Mutating a minibinder against a bacterial HEAT repeat protein

The target is a bacterial HEAT repeat domain-containing protein, or possibly one domain of it.

Target sequence: MGPFRETWTKAEVEAVIARGDPAELLYVPLVVSLDPPGRVWAEQICLRLAGHPSPDVRGNALLGLGHLARIFRSLHRRRVQPAIEAGLQDRDPGVRGHASSAAEDVAWYLGWVLAGREHTRGRPVCPR

Starting binder sequence: MPLTPEERREFAEFQLRRAASYISMIGNIIRYQENEGKPLTPEQQAIVDRLAQEAVDALRPLVQ

A model of the two together, with the target as the first chain:
Amino acid sequence: MGPFRETWTKAEVEAVIARGDPAELLYVPLVVSLDPPGRVWAEQICLRLAGHPSPDVRGNALLGLGHLARIFRSLHRRRVQPAIEAGLQDRDPGVRGHASSAAEDVAWYLGWVLAGREHTRGRPVCPR
Amino acid sequence: MPLTPEERREFAEFQLRRAASYISMIGNIIRYQENEGKPLTPEQQAIVDRLAQEAVDALRPLVQ
Repeated sequence: MGPFRETWTKAEVEAVIARGDPAELLYVPLVVSLDPPGRVWAEQICLRLAGHPSPDVRGNALLGLGHLARIFRSLHRRRVQPAIEAGLQDRDPGVRGHASSAAEDVAWYLGWVLAGREHTRGRPVCPR
Repeated sequence: MPLTPEERREFAEFQLRRAASYISMIGNIIRYQENEGKPLTPEQQAIVDRLAQEAVDALRPLVQ
């Protein structure tokens, strides 16, 4: 079952990716972004899957990047921003929707200015 | 500094979009599983349950 259990390892995630079954792969970005062991590793997993041929896999990868922005308040902009922008132009409407959500997350939590969005607020309104 | 009415509306809108994204992920999983003709495993169901909880958490500050 690999990373679909309550506890999992990075090696189990790599094994799922190596098997390459989209039915398993669509869960990988969700698992690693919901319970990330660290930003750099989880971000790299989502980036690897953001280009996957299955729209469900790459859409979930983009949503995962948005989750990581919320958790870590920092992402590798030079790698992540182009992945989100490619998703906004994706031929699949579900992928475009997930990319739009990720774009709003990085604007809100990280203050990134994406193409055509110069004055995103960027600060969370949070009663913390 | 208290939130302005505009800031409160922006926060609510952002939280609603977050919740909608989690719900869309659940929908993707259900549609994929229906196309495969396989029931979710208990581990896959746990992921769906976790996504549902994330949606609830996004909505919680909007509900008194």

All structures and binding changes described here are computed predictions, not experimental observations.

What happens when the starting binder, the first parent, receives Arg17 to Phe and Tyr32 to Leu? Both sit in its first helix, where Arg17 rests against target Glu104 and Tyr32 against target Pro22, Ala23 and Leu26.

Result: Predicted affinity decreases, and the parent is kept. The mutant cannot be placed reliably on the target. Losing a positive charge beside an acidic residue could matter, as could losing a broad ring, but the two effects cannot be separated.

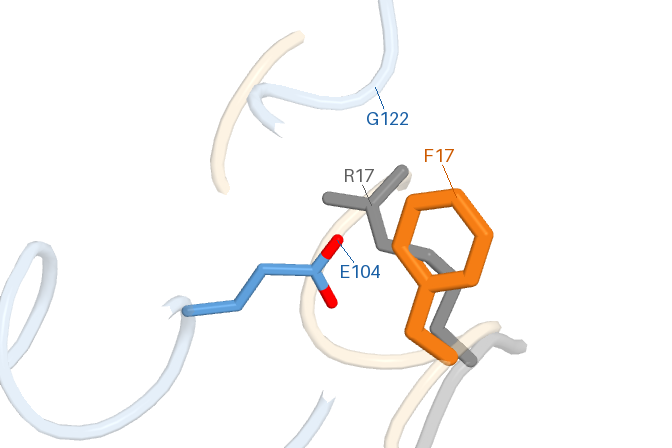
Arg17 to Phe near target Glu104 and Gly122, with the old side chain in gray, the new one in orange and target residues in blue. Each close-up shows one of several predicted models, with close polar atoms joined by dashes; the text follows the consensus of the predictions, so the two can differ.

How does the binder fare with Tyr22 to Ser and Gln44 to Val? Tyr22, in the first helix, lies against target His67 and hydrogen-bonds to it. Gln44, in the second, touches target Tyr27.

Result: This mutant is expected to be a much weaker binder and is set aside. No dependable binding mode emerges. Both replacements are shorter, so either may fail to reach its former partner.

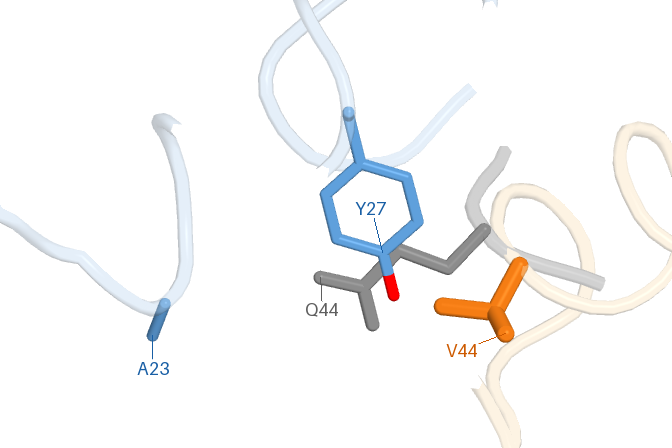
Gln44 to Val, with target Ala23 and Tyr27.

What does Tyr32 to Arg do by itself? This first-helix tyrosine covers target Pro22, Ala23 and Leu26.

Result: The calculation disfavors it, leaving the parent in place. The mutant's position on the target is uncertain. These three target residues are nonpolar, so a flexible, charged side chain probably suits them less well than tyrosine's flat ring.

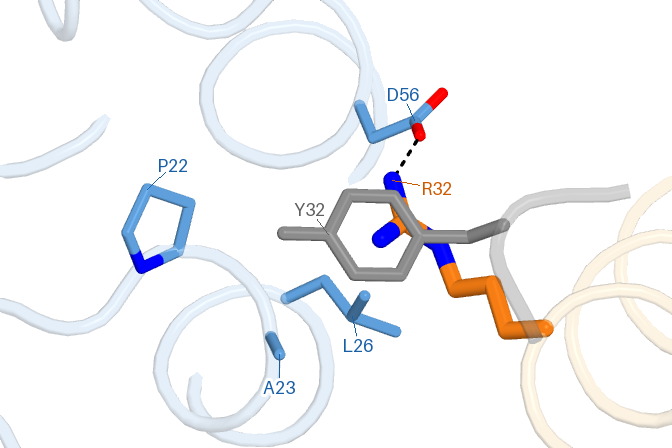
Tyr32 to Arg, with target Pro22, Ala23, Leu26 and Asp56.

What is the effect of Leu3 to Phe with Glu10 to Asp? Leu3, in the binder's N-terminal loop, has no lasting contact with the target. Glu10, in the first helix, leans on target Arg121 and forms a salt bridge with it.

Result: A weaker binder is expected, and neither mutation is kept. The model finds no convincing complex. Aspartate retains the charge but is one carbon shorter, so reach may be the issue, although an effect of Phe3 cannot be excluded.

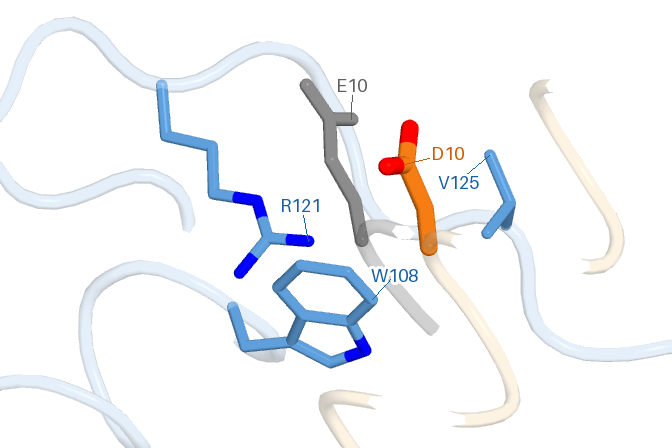
Glu10 to Asp, with target Trp108, Arg121 and Val125.

How does Leu51 to Ala change the prediction? Leu51, in the binder's second helix, only grazes target Leu30 and Leu34.

Result: Predicted affinity increases greatly, and this mutant becomes the parent. Ala51 settles against target Leu30, as does binder Tyr22. Binder Ser21 gains a hydrogen bond to target His67, and binder Glu10 moves from target Arg121 toward Trp108. Binder Phe14 loses contact with target Glu104, and binder Glu54 loses its salt bridge to target Arg70. A plausible reading is that leucine is too bulky here, while the small, helix-friendly alanine lets the binder seat itself better.

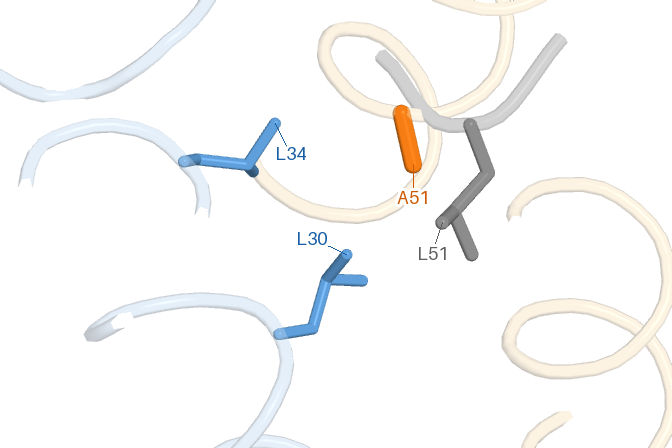
Leu51 to Ala, with target Leu30 and Leu34.

With Ala51 in place, what does Ile29 to Val do? Ile29, in the binder's first helix, sits against target Leu26 and Tyr27.

Result: Predicted affinity is essentially unchanged, so the parent stays. Valine touches the same two residues, suggesting that isoleucine's extra carbon is dispensable. Binder Gln33 gains a hydrogen bond to target Tyr27. In exchange, the backbone of binder Met25 loses its hydrogen bond to target Asn60, binder Arg31 its salt bridge to target Asp56, and binder Ala51 its contact with target Leu30.

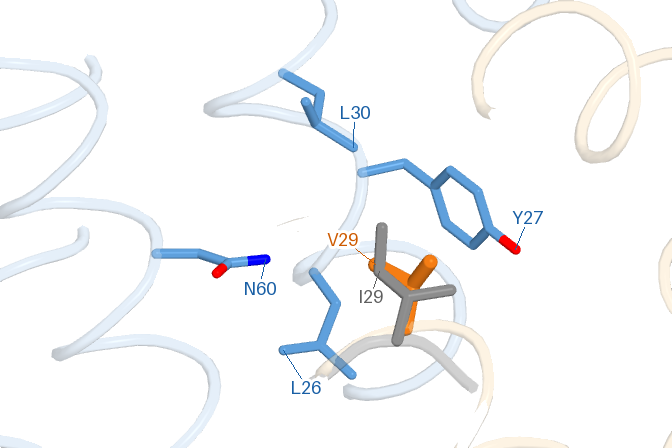
Ile29 to Val, with target Leu26, Tyr27, Leu30 and Asn60.

What follows from Arg17 to Lys and Arg18 to Lys, both in the binder's first helix? Arg17 contacts target Glu104, while Arg18 lies alongside target Arg70 despite their like charges.

Result: The pair is strongly disfavored by the calculation and is dropped. Lys17 touches target Tyr109 instead, and Lys18 only brushes target His67 and Arg70. Binder Glu10 and Phe14 leave target Trp108, and binder Tyr22 loses a hydrogen bond to target Arg70. Because charge is preserved, arginine's flat, hydrogen-bonding guanidinium group probably matters at one or both positions.

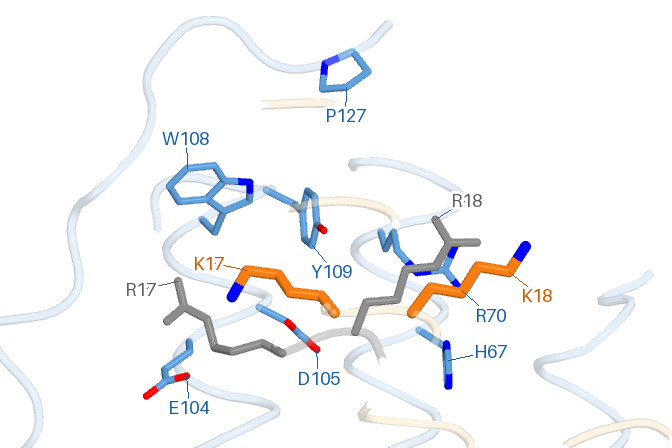
Arg17 to Lys and Arg18 to Lys, with target residues including His67, Arg70, Glu104 and Tyr109.

What is predicted for Glu43 to Arg with Gln44 to Tyr? In the binder's second helix, Glu43 touches target Arg5 and Gln44 touches target Tyr27.

Result: Predicted affinity decreases sharply, and the parent is retained. Arg43 forms a salt bridge with target Glu12, and Tyr44 meets target Trp8 and Tyr27, but the binder shifts. Its Ser21 and Asn28 lose hydrogen bonds to target His67 and His98, respectively, and its Glu10 leaves target Trp108. The new contacts at the edge seem to come at the expense of the central fit.

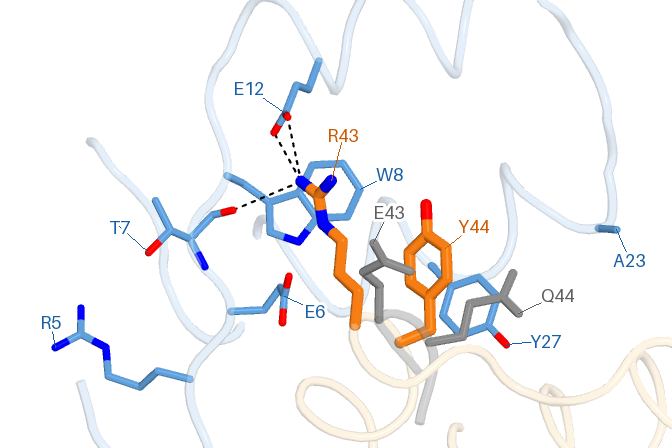
Glu43 to Arg and Gln44 to Tyr, with target residues including Arg5, Trp8, Glu12 and Tyr27.

How does the binder respond to Ile47 to His? This second-helix isoleucine nestles among target Tyr27, Leu30 and Val31.

Result: The mutant is expected to bind much more weakly and is not carried forward. It has no well-defined position on the target. A polar imidazole is probably a poor substitute for a branched hydrocarbon in such a hydrophobic patch.

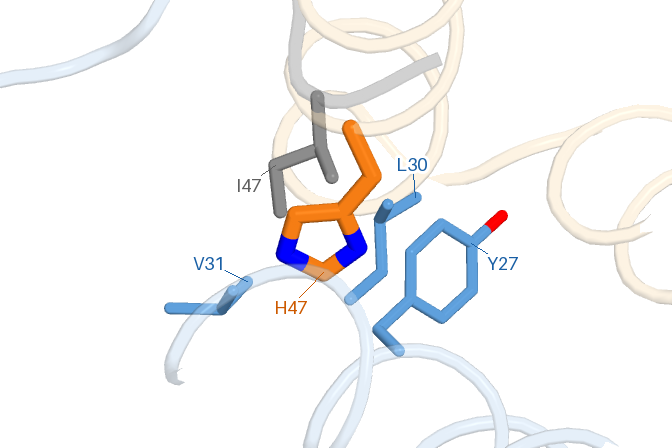
Ile47 to His, overlaid on the parent's pose, with target Tyr27, Leu30 and Val31.

What do Ser21 to Thr and Met25 to Gln do together? In the binder's first helix, Ser21 hydrogen-bonds to target His67. Met25 contacts target Pro29, Leu30, Asn60 and Leu63, and its backbone hydrogen-bonds to Asn60.

Result: The calculation strongly disfavors this mutant, so the parent stands. No trustworthy complex is predicted. Glutamine would put a polar amide in a mostly nonpolar pocket, and threonine's added methyl could crowd the hydrogen bond. Either might be responsible.

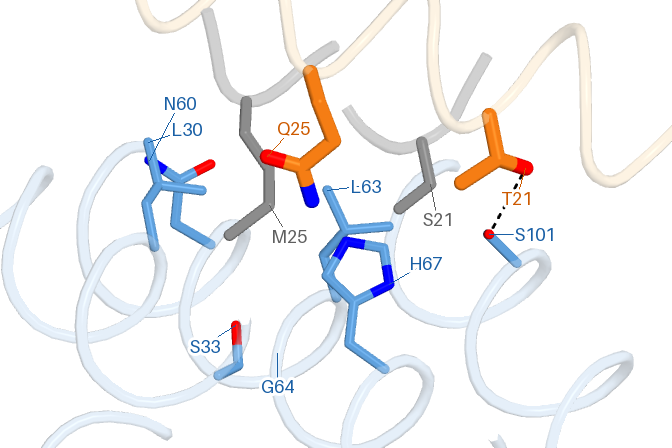
Ser21 to Thr and Met25 to Gln, with target residues including Leu30, Asn60, Leu63 and His67.

What about Arg50 to Met? In the parent, this second-helix arginine lies against target Leu34.

Result: Predicted affinity decreases by a large margin, and Arg50 is kept. Methionine still touches target Leu34, and binder Met25 adds a contact with target His67, so the contacts do not explain the loss. The positive charge may matter, since Arg50 pairs with target Asp35 in the starting complex, but that is only a conjecture for this parent.

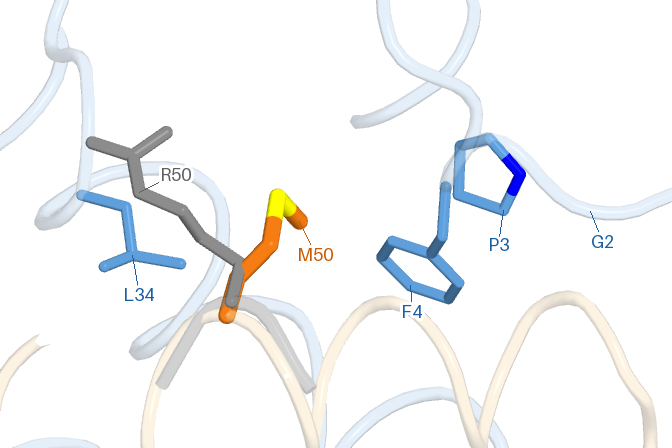
Arg50 to Met, with target Gly2, Pro3, Phe4 and Leu34.

What happens when Phe14 to Arg is combined with Ile29 to Val? In the binder's first helix, Phe14 rests on target Trp108 and Tyr109, and Ile29 on target Leu26 and Tyr27.

Result: This mutant is expected to be a stronger binder and becomes the parent, carrying Arg14, Val29 and Ala51. Both new side chains keep their predecessors' partners. Binder Tyr22 and Ala51 lose contact with target Leu30, and the backbone hydrogen bond from binder Met25 to target Asn60 disappears. Since Val29 alone makes little difference on the same parent, Arg14 is the likelier source of the gain. Arginine can lie flat on aromatic rings, and its charge may complement nearby target Glu104 and Asp105.

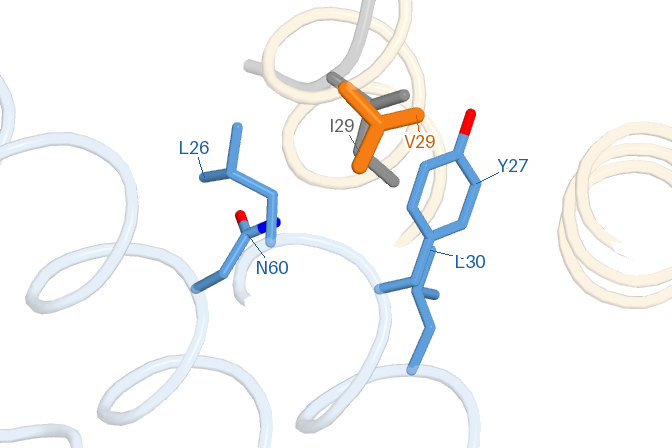
Ile29 to Val, with target Leu26, Tyr27, Leu30 and Asn60.

On this parent, what does Glu10 to Gln do? The first-helix glutamate now makes only glancing contact with target Trp108 and Arg121.

Result: The calculation shows no clear preference, and Glu10 stays. Glutamine, of similar length but uncharged, rests against target Trp108. A negative charge here thus appears unnecessary in this parent.

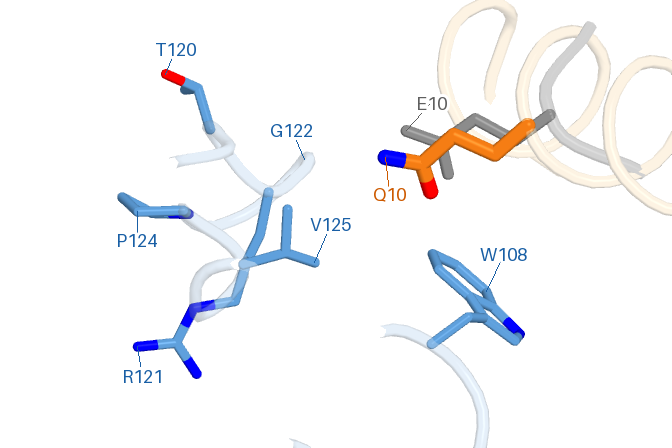
Glu10 to Gln, with target residues including Trp108 and Arg121.

How do Lys38 to Gly and Leu40 to Val affect the complex? Both lie in the loop joining the binder's helices, where Lys38 skims target Asp21 and Leu40 skims target Tyr27.

Result: A much weaker binder is expected, and both mutations are discarded. Neither new residue keeps a stable target contact, the binder shifts, and its Tyr22 loses the hydrogen bond to target Arg70. The original loop contacts seem too light to explain this directly. A more flexible or less well-filled loop may instead alter how the helices are held.

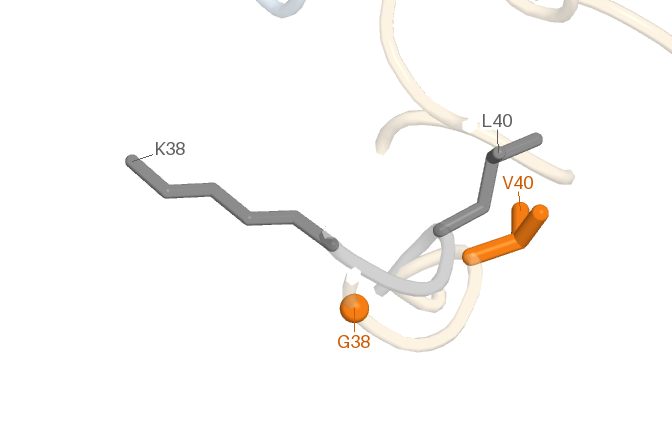
Lys38 to Gly and Leu40 to Val, with the parent overlaid on the mutant's pose and no target residue near enough to draw.

What comes of Asn28 to His with Val29 to Leu? In the binder's first helix, Asn28 touches and hydrogen-bonds to target Asn60, while Val29 contacts target Leu26 and Tyr27.

Result: Predicted affinity decreases steeply, leaving the parent unchanged. The model cannot settle on a binding mode. Histidine may not reproduce the amide's hydrogen bond. Size alone is unlikely to be the problem at binder position 29, which accepts isoleucine, though leucine's different branching could be.

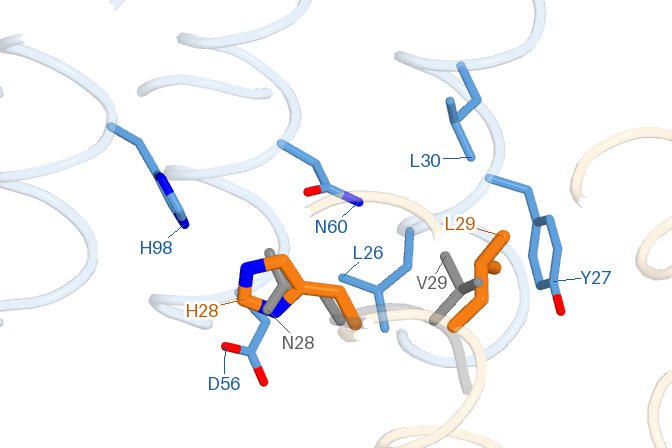
Asn28 to His and Val29 to Leu, overlaid on the parent's pose, with target residues including Leu26, Tyr27, Asn60 and His98.

How do Tyr22 to Lys and Tyr32 to Phe compare with the parent? In the binder's first helix, Tyr22 now contacts target Leu34 and His67 and hydrogen-bonds to target Arg70. Tyr32 still covers target Pro22, Ala23 and Leu26.

Result: They are heavily disfavored by the calculation, and both tyrosines remain. The mutant's placement is unreliable. Lys22 is the more drastic change, removing a ring and bringing a positive charge near target Arg70. Phe32 lacks only a hydroxyl, but it is not tested alone and may share the blame.

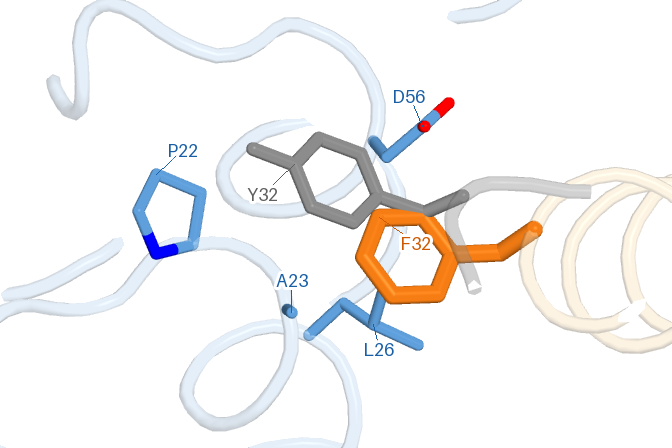
Tyr32 to Phe, with target Pro22, Ala23, Leu26 and Asp56.

What is the outcome of Arg17 to Ile with Arg18 to Tyr? In this parent's first helix, Arg17 forms salt bridges with target Glu104 and Asp105, and Arg18 remains beside target Arg70.

Result: Predicted affinity decreases greatly, so the arginines are retained. Ile17 only grazes target Ser101, Glu104 and Asp105, while Tyr18 lies on target His67 and Arg70. Binder Tyr22 gains contact with target Leu30 but loses its hydrogen bond to target Arg70, and binder Glu54 leaves target Leu34. The lost salt bridges are a plausible cost, although the earlier lysine pair suggests that charge alone is not enough.

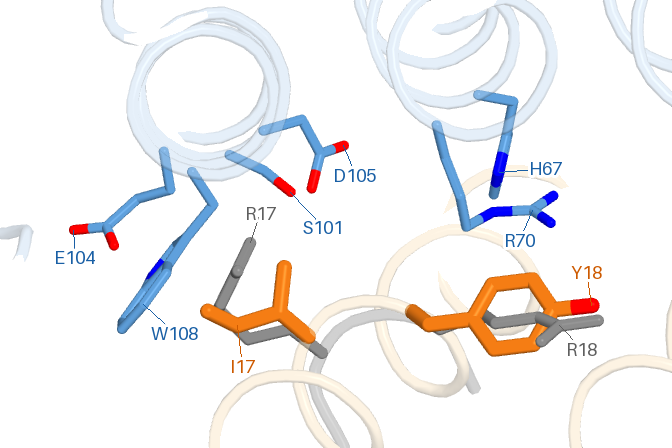
Arg17 to Ile and Arg18 to Tyr, with target residues including His67, Arg70, Glu104 and Asp105.

What does Asn28 to Asp do on its own? This first-helix asparagine touches target Asn60 and shares a hydrogen bond with it.

Result: The mutant is expected to be a far weaker binder and is not adopted. No credible pose is found. Aspartate has nearly the same shape, but it cannot donate a side-chain hydrogen bond and brings a negative charge near target Asp56. Together with the histidine mutant, this suggests that the site favors a small, neutral amide.

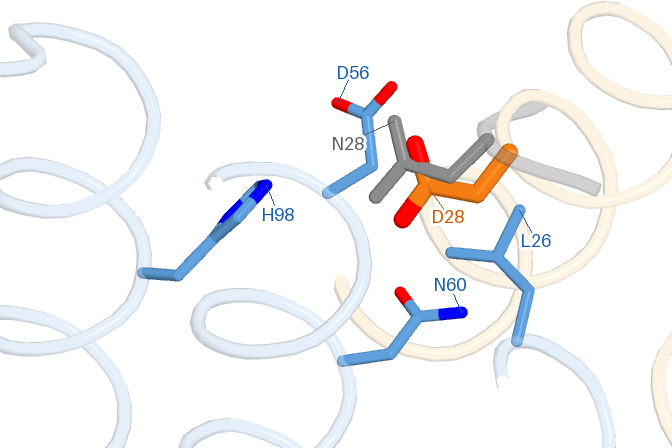
Asn28 to Asp, overlaid on the parent's pose, with target Leu26, Asp56, Asn60 and His98.

The best design overall carries Phe14 to Arg, Ile29 to Val and Leu51 to Ala. Its predicted affinity is far higher than the starting binder's, and its interface is modelled with confidence.

Final binder sequence: MPLTPEERREFAERQLRRAASYISMIGNVIRYQENEGKPLTPEQQAIVDRAAQEAVDALRPLVQ

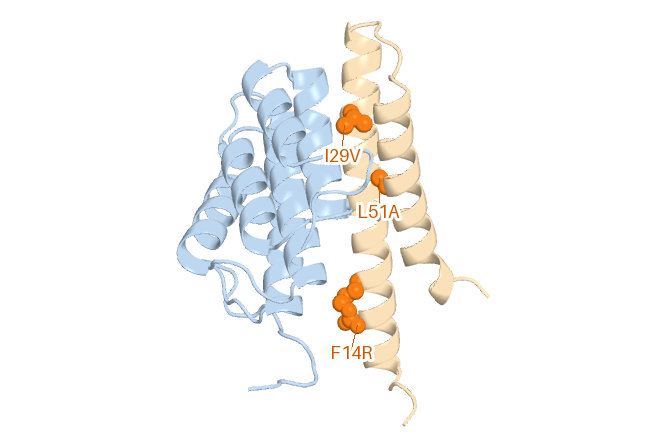
The whole final complex, with the target in pale blue, the binder in pale orange and the side chains that differ from the start as orange spheres.

The predictions favor a binder that covers the target's nonpolar stretch from Pro22 to Leu34. On the binder, that means Tyr32, Met25, valine or isoleucine at position 29, a hydrophobic Ile47 and a small residue at position 51, where alanine gives the largest predicted gain. They also favor binder Asn28 facing target Asn60, Ser21 facing target His67, and Tyr22 reaching target His67 and Arg70. Arginine is preferred at binder position 14 over target Trp108 and Tyr109, at 17 beside target Glu104 and Asp105, at 18 beside target Arg70, and at 50 beside target Leu34. Binder position 10 accepts glutamate or glutamine.

The calculations argue against arginine at binder position 32, aspartate at 28, histidine at 47 and methionine at 50. They also disfavor trimming the binder's connecting loop side chains or enlarging its residues 43 and 44. The evidence there, as at binder positions 17, 18, 21, 22 and 25, comes only from double mutants, so the individual preferences are less certain.